The target is a MarR-family DNA-binding transcriptional regulator from Negativicutes, or possibly one domain of it. Its binding site is almost entirely helical and joins an N-terminal stretch of the chain to a C-terminal one, both of which mix hydrophobic and charged side chains.

Target sequence: MEKTDTVVHQLYQTTRIITKEINRLLEQYELHSSEWTVIASIKEKGVVSQIVLAEHLNIEPSAISKSLISLEKKGLIQREEGLDKREKRVSLTEKAMGLYPTWEHIVKQHRNQLLQGVSAEKLDDLFLTLKTIFFNAQNITKS

Starting antibody Fv: VH: EVKLLESGGGLVKPGGSLKLSCTASGITLSNTFLSWVRQIPEKRLEWVASIVNPTNIRYPDSVAGRFTISRDNVRNILYLQMSSLRSEDTALYYCARLDYPDYWGQGTLVTVSS VL: DIVMTQAAFSNPVTLGTSASISCRSTKSTFLFYFYNGLYWYLQKPGQSPQLLIYQNSNRASGVPNRFSSSGSGTDFTLRISRVEAEDVGVYYCAQEKQFSFTFGGGTKLEIK

Computed backbone of the complex, before any changes:
Amino acid sequence: MEKTDTVVHQLYQTTRIITKEINRLLEQYELHSSEWTVIASIKEKGVVSQIVLAEHLNIEPSAISKSLISLEKKGLIQREEGLDKREKRVSLTEKAMGLYPTWEHIVKQHRNQLLQGVSAEKLDDLFLTLKTIFFNAQNITKS
Amino acid sequence: EVKLLESGGGLVKPGGSLKLSCTASGITLSNTFLSWVRQIPEKRLEWVASIVNPTNIRYPDSVAGRFTISRDNVRNILYLQMSSLRSEDTALYYCARLDYPDYWGQGTLVTVSS
Amino acid sequence: DIVMTQAAFSNPVTLGTSASISCRSTKSTFLFYFYNGLYWYLQKPGQSPQLLIYQNSNRASGVPNRFSSSGSGTDFTLRISRVEAEDVGVYYCAQEKQFSFTFGGGTKLEIK
Repeated sequence: MEKTDTVVHQLYQTTRIITKEINRLLEQYELHSSEWTVIASIKEKGVVSQIVLAEHLNIEPSAISKSLISLEKKGLIQREEGLDKREKRVSLTEKAMGLYPTWEHIVKQHRNQLLQGVSAEKLDDLFLTLKTIFFNAQNITKS
Repeated sequence: EVKLLESGGGLVKPGGSLKLSCTASGITLSNTFLSWVRQIPEKRLEWVASIVNPTNIRYPDSVAGRFTISRDNVRNILYLQMSSLRSEDTALYYCARLDYPDYWGQGTLVTVSS
Repeated sequence: DIVMTQAAFSNPVTLGTSASISCRSTKSTFLFYFYNGLYWYLQKPGQSPQLLIYQNSNRASGVPNRFSSSGSGTDFTLRISRVEAEDVGVYYCAQEKQFSFTFGGGTKLEIK
């Protein structure tokens, strides 16, 4: 098997295992890893539109909409009118802000365990490699 | 210890060409995100080229088509080939890694004057 | 086209007090989940530039914790608490996007 095939296959497998464990760790909070991703993005950005979230997270608008509906039902996000009435803006509720440190701690602890034995130099090299692959993937999609 | 050392600067007439070199020790340049940044004396910094690999090279519009960044992975040298030089290209040229951990040379002066 | 805007000078500050340096971008510095392409550099008199902050919130090795960056999207502030004489120089913000960089015009920090 060519190294290129092995590397891409390994990337998918690694992502799958990481996601599975995050889902398990957040299960007690009735929070899926995809919902955590949305919450974390809103926390970083503050008040933000659905369109920006979809673009930032590289997911379909319909998937964002489903996540936001679920999060709203859980009382974790709230909707606000934007300047463009066609585009609803969202923010975290006080409930979500209060729970966020707990979720963040769980995710960071898992990350620390994943990265044990990986030097800072190797992490920098890995990030640059992933960023290159990401950019190439975007160019293929646009062609 | 990482060291970047630029060379190849000097005086050149408008329309001329010049090739800058950056030698590196303490770091391997292959597949590293590297850049050239220039600074007109007492003025702001301006990015002029970046390379990650042969398919990921970037230039600003101000130098696109005139400057070429390249890298010799065997010799561990980064290059900037400059052509069709203009007086506004006069600057101190830094070889740099701009992301963390950052490294900068001391710069090599290019003067474009009649 | 990305434009990074900084005032050319900060208000002069007294040693031991705080300074703030603002930066505004015409395009968001977010690239993807948790990655933010905002950088801060310091150029001390007679020296090459040096990285202070990478990816908006991370201090480079050896940079004191009295330096911090805050803001979101297009508006950013570098805060320097307890300004020291060695902090004199020109502070540049920069945005990295798809391996291209855009520097701001630089802000000169002055001690009164």

HC and LC denote the binder's heavy and light chains, each numbered sequentially rather than by an antibody convention. All structures and effects described here are computed, and none rests on a measurement.

In the starting model, LC Phe99 lies against target Leu128, Lys131, Thr132 and Phe135. Target Lys131 also forms a salt bridge with LC Glu96 and a hydrogen bond with LC Tyr35. HC Phe33 and HC Val52 meet target Leu128, while CDR-L1 reaches across to target Glu44, Lys45 and Leu57. Each round is compared with the parent sequence, meaning the best design up to that point.

Round 1 tests LC Thr29Val, which seems to leave predicted affinity where it was. Neither threonine nor the similarly shaped valine holds a contact with the target from this CDR-L1 position. Contacts of HC Val52 with target Leu128 and of LC Phe30 with target Lys45 drop away at no evident cost. The parent sequence is unchanged.

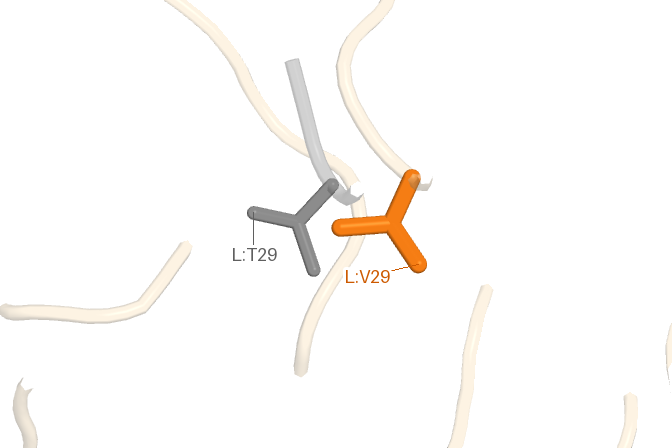
LC Thr29Val, with the old side chain in gray and the new one in orange; target residues, blue in the close-ups, are too distant to appear here. Here and below, any dashes link polar atoms that lie close in one sampled model; the text goes by what most predictions agree on, which may be fewer bonds.

In round 2, the binder bearing LC Phe30Asp is predicted to engage the target about as tightly as the parent sequence does. The CDR-L1 phenylalanine rests against target Glu44 and Lys45, where an aspartate could meet both repulsion and attraction. The variant cannot be placed reliably, however, so its contacts do not explain the result. The edit is not kept.

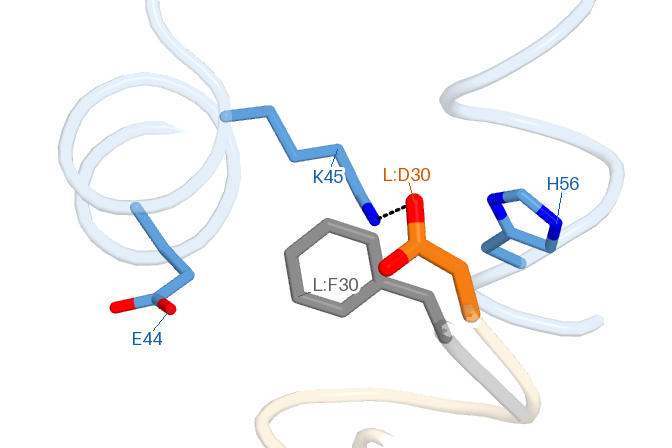
LC Phe30Asp beside target Glu44, Lys45 and His56.

Round 3 introduces LC Phe99Gln, which makes the modelled interaction weaker relative to the parent sequence. The edit removes the CDR-L3 ring that covers target Leu128, Lys131, Thr132 and Phe135. The new geometry is uncertain, but a flexible, polar amide is probably a poor substitute on this largely nonpolar patch. Phenylalanine stays.

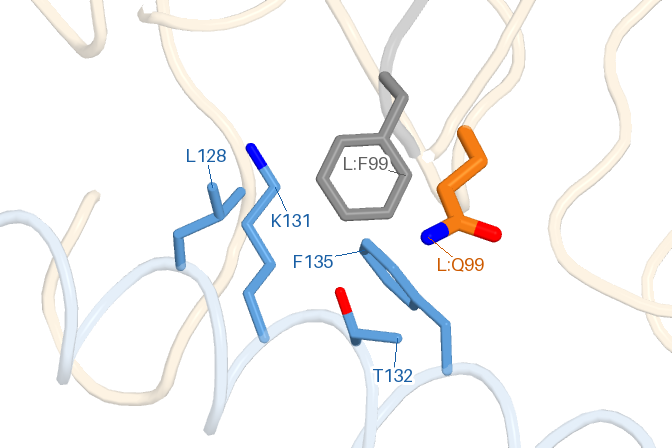
LC Phe99Gln among target Leu128, Lys131, Thr132 and Phe135.

In round 4, the binder is changed by LC Tyr33Phe + LC Glu96Pro. The predicted result is impaired binding. In the parent sequence, the tyrosine contacts target Leu57 and the glutamate pairs with target Lys131; the variant has no dependable model. Proline removes the charge and constrains the CDR-L3 backbone, a plausible cause, although the two edits are not separated. Both are dropped.

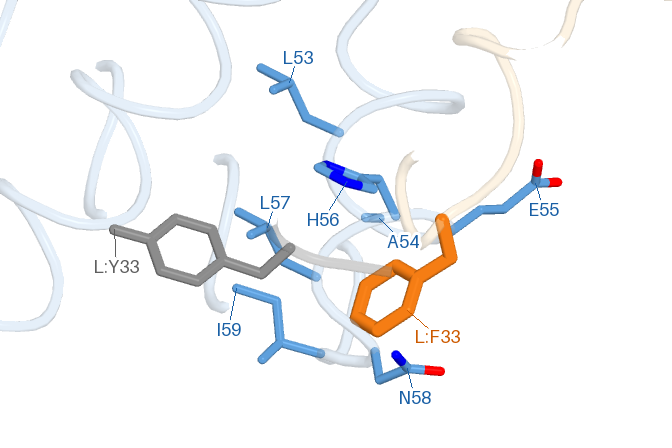
LC Tyr33Phe, overlaid on the parent pose, with the target segment from Leu53 to Ile59.

Round 5 tests LC Phe30Tyr, and computed affinity appears essentially unchanged. The ring still lies on target Glu44, now also hydrogen-bonds to it, and touches target His56 in place of Lys45. LC Tyr33 additionally reaches target Ser41. These contacts bring no net benefit, and the parent sequence stands.

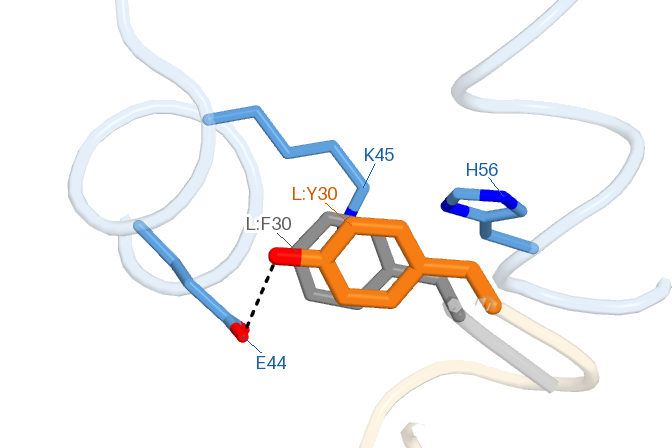
LC Phe30Tyr with target Glu44, Lys45 and His56.

In round 6, the binder bearing HC Phe33Asp + LC Glu96Asp is expected to hold the target less tightly than the parent sequence does. One edit puts a charge where a CDR-H1 ring meets target Leu128, and the other shortens the acid that reaches target Lys131. Either could be costly, and no reliable structure is available to distinguish them. Neither is retained.

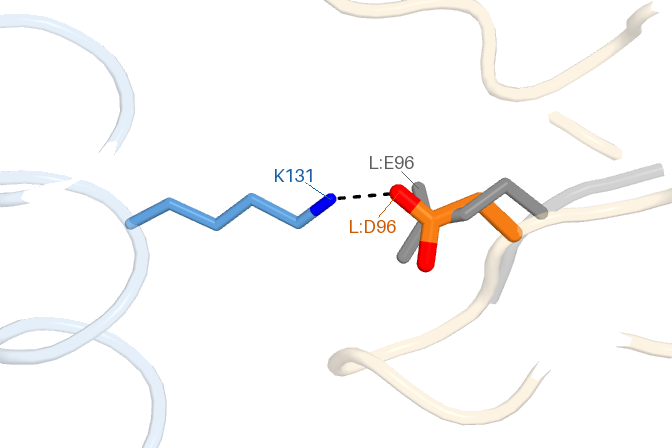
LC Glu96Asp near target Lys131.

Round 7 combines HC Asn53Glu + LC Phe99Gly, making the predicted interaction weaker than that of the parent sequence. The CDR-H2 asparagine only grazes target Thr132, whereas glycine strips away the whole side chain spanning target Leu128 to Phe135. Loss of that ring is the likelier cause, consistent with round 3, though the variant's placement is unresolved. The pair is discarded.

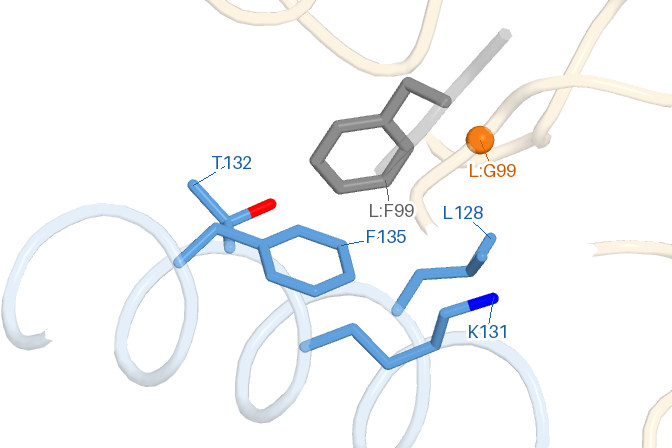
LC Phe99Gly with target Leu128, Lys131, Thr132 and Phe135.

Round 8 changes the binder by HC Tyr100Phe. No net effect on binding is predicted. Both rings make only marginal contact with target Asp124 from CDR-H3, which suggests that the hydroxyl contributes little. Tyrosine is retained.

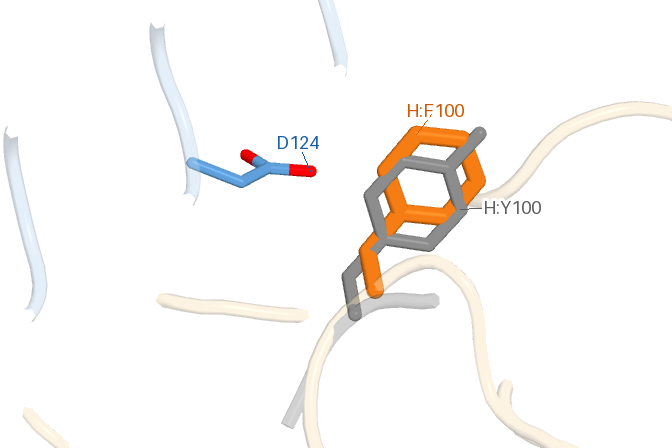
HC Tyr100Phe near target Asp124.

Round 9 tests HC Arg97Asp + LC Glu96Arg, which appears to leave predicted affinity lower. An acid replaces the CDR-H3 arginine that brushes target Asp124, and a base replaces the salt-bridge partner of target Lys131. Like-charge repulsion at either site is a reasonable inference, although the complex cannot be modelled with confidence. The parent sequence stands.

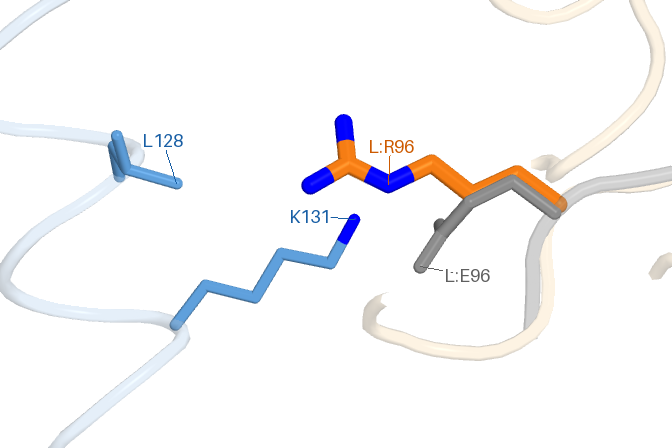
LC Glu96Arg, overlaid on the parent pose, with target Leu128 and Lys131.

In round 10, the binder bearing HC Thr32Lys + LC Phe30Trp is predicted to engage the target more tightly than the parent sequence does. Tryptophan keeps the contacts with target Glu44 and Lys45 and extends to target His56. In CDR-H1, threonine only skims target Leu128, while lysine also comes loosely within reach of target Glu121, Asp124 and Asp125. HC Arg97 gains a salt bridge to target Asp124 as well. The broader ring and the positive charge near an acidic patch may both help, and the two edits enter the parent sequence together.

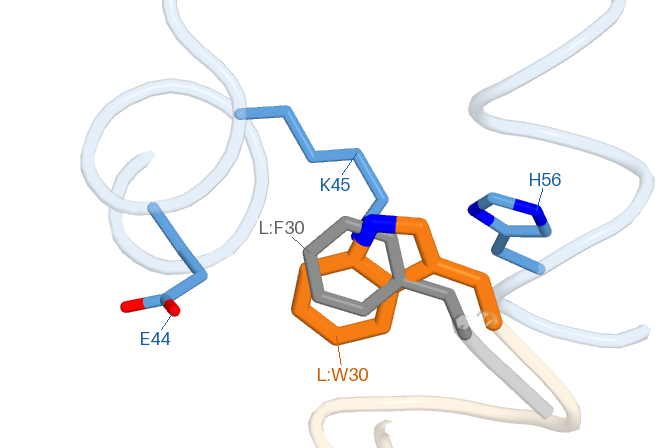
LC Phe30Trp beside target Glu44, Lys45 and His56.

Round 11 applies HC Arg58Gln + LC Tyr33Ser, which strengthens the modelled interaction relative to the new parent sequence. HC Arg58, initially against target Phe135, has no persistent contact by this stage, and glutamine makes none either. At LC position 33, serine gives up tyrosine's contact with target Thr37 but preserves the one with target Leu57 and the backbone hydrogen bond to target His56. It also packs against that histidine and hydrogen-bonds to target Ser41. A small polar residue may let the loop seat more closely, though its effect is not isolated. Both edits are carried forward.

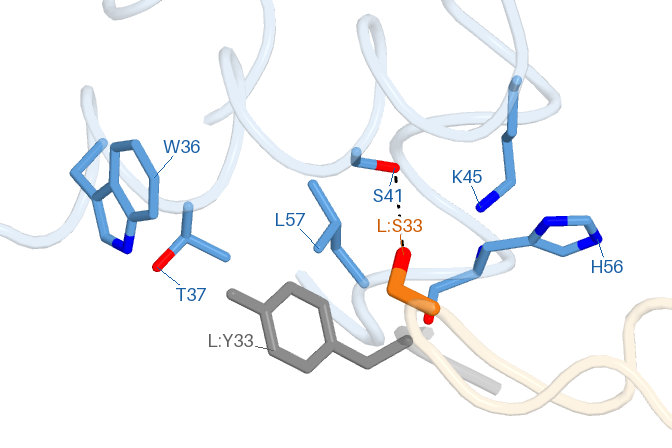
LC Tyr33Ser among target Thr37, Ser41, Lys45, His56 and Leu57.

In round 12, the binder is changed by HC Phe33Leu. The predicted consequence is enhanced binding. Leucine contacts target Leu128 as phenylalanine does, and the adjacent HC Lys32 now forms a salt bridge with target Asp125. The smaller side chain may preserve the hydrophobic contact while letting its neighbour approach the acid. The edit joins the parent sequence.

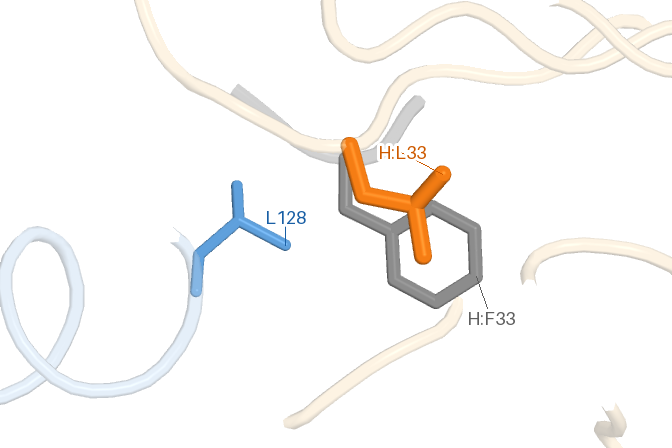
HC Phe33Leu beside target Leu128.

Round 13 tests LC Phe32Arg + LC Ser33Lys, which seems to leave computed affinity far lower. Phenylalanine rests on target Phe127 and Phe134, whereas arginine makes only glancing contacts elsewhere, including target Trp36, Ala40 and Glu44. Lysine still touches target His56 but loses the Leu57 contact and serine's hydrogen bonds, which in the parent sequence reach target Ser41, Lys45 and the His56 backbone. The binder shifts, with LC Phe34 leaving target Ala40 and Ser41 and HC Lys32 losing its salt bridge. Long cationic side chains probably suit neither the aromatic patch nor the close polar fit, and the pair is rejected.

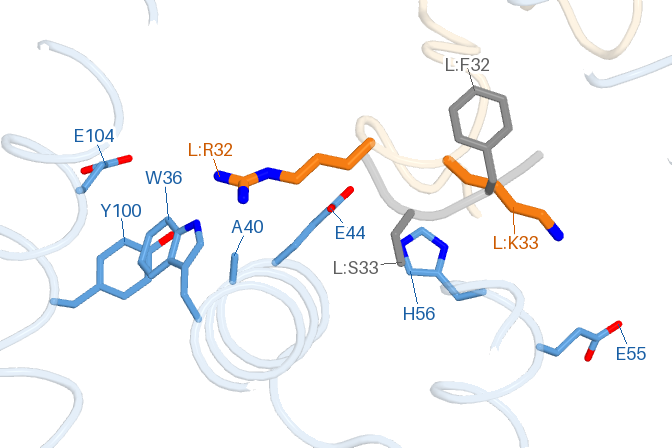
LC Phe32Arg + LC Ser33Lys with target Trp36, Ala40, Glu44, His56 and Tyr100.

In round 14, the binder bearing HC Asn56Val + HC Arg97Ile is expected to grip the target more tightly than the parent sequence does. The CDR-H2 asparagine scarcely reaches target Thr132 and Asn136, while valine settles against target Phe135, and LC Gln98 gains a hydrogen bond to target Gln138. Isoleucine makes no stable contact, both salt bridges to target Asp124 and Asp125 disappear, and HC Leu33 leaves target Leu128. New nonpolar burial may outweigh these losses, but the contacts account for the result only in part. Both edits are kept.

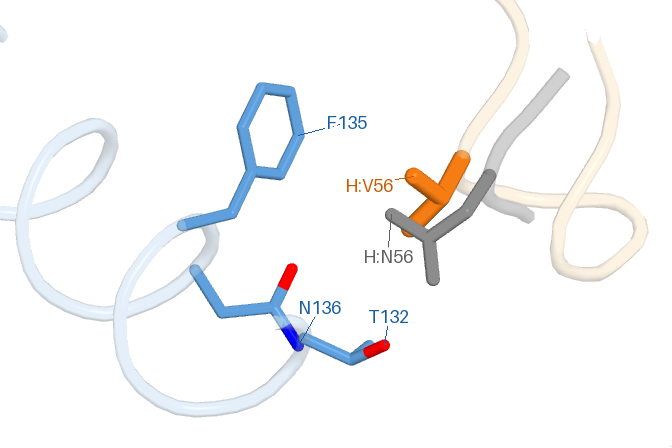
HC Asn56Val with target Thr132, Phe135 and Asn136.

Round 15 introduces LC Gly37Leu, which weakens the predicted interaction relative to the parent sequence. The CDR-L1 glycine has no lasting contact with the target. Leucine just reaches target Lys131, and the hydrogen bond between that lysine and LC Tyr35 is lost, suggesting that the added bulk disturbs their arrangement. Glycine stays.

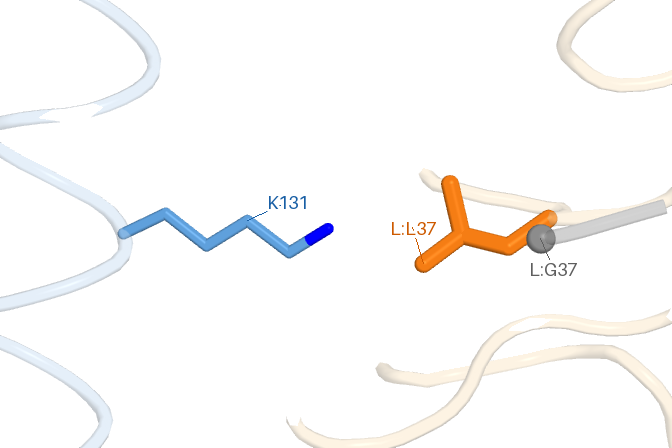
LC Gly37Leu near target Lys131.

The best design overall is the one from round 14, carrying HC Thr32Lys + Phe33Leu + Asn56Val + Arg58Gln + Arg97Ile and LC Phe30Trp + Tyr33Ser. It is predicted to bind far better than the starting design, with moderate confidence in the modelled interface.

Final sequence: VH: EVKLLESGGGLVKPGGSLKLSCTASGITLSNKLLSWVRQIPEKRLEWVASIVNPTVIQYPDSVAGRFTISRDNVRNILYLQMSSLRSEDTALYYCAILDYPDYWGQGTLVTVSS VL: DIVMTQAAFSNPVTLGTSASISCRSTKSTWLFSFYNGLYWYLQKPGQSPQLLIYQNSNRASGVPNRFSSSGSGTDFTLRISRVEAEDVGVYYCAQEKQFSFTFGGGTKLEIK

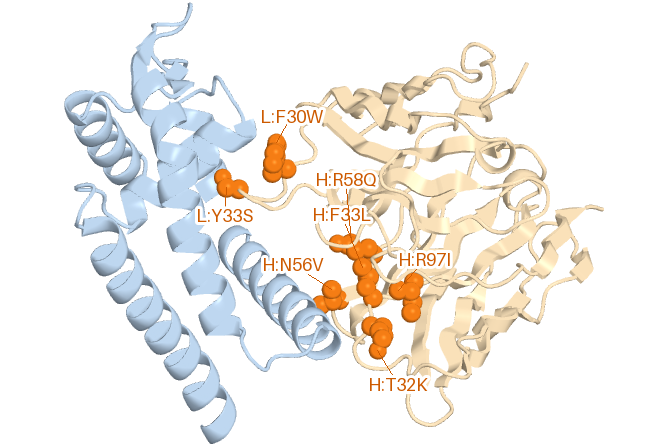
The final complex, with the target in pale blue, the binder in pale orange and side chains that differ from the start as orange spheres.

The predictions favor an interface carried mainly by the light chain. On the target's C-terminal helix, they favor an aromatic ring at LC 99 over target Leu128 to Phe135, with LC Glu96 and LC Tyr35 holding target Lys131 and glycine left at LC 37. LC Leu31 and LC Phe32 supply hydrophobic cover for target Phe134. On the N-terminal stretch, the preferred combination has a broad ring at LC 30, a small hydrogen-bonding residue at LC 33 and phenylalanine at LC 34, although the gains at 30 and 33 come only from paired edits. The heavy chain is best served by compact hydrophobic residues, with leucine at HC 33 and valines at HC 52 and 56 against target Leu128 and Phe135; its salt bridges to target Asp124 and Asp125 appear dispensable. The changes to avoid, on these predictions, are removing the LC 99 ring, adding bulk at LC 37, and combinations that replace LC Glu96 or put long positive side chains at LC 32 and 33.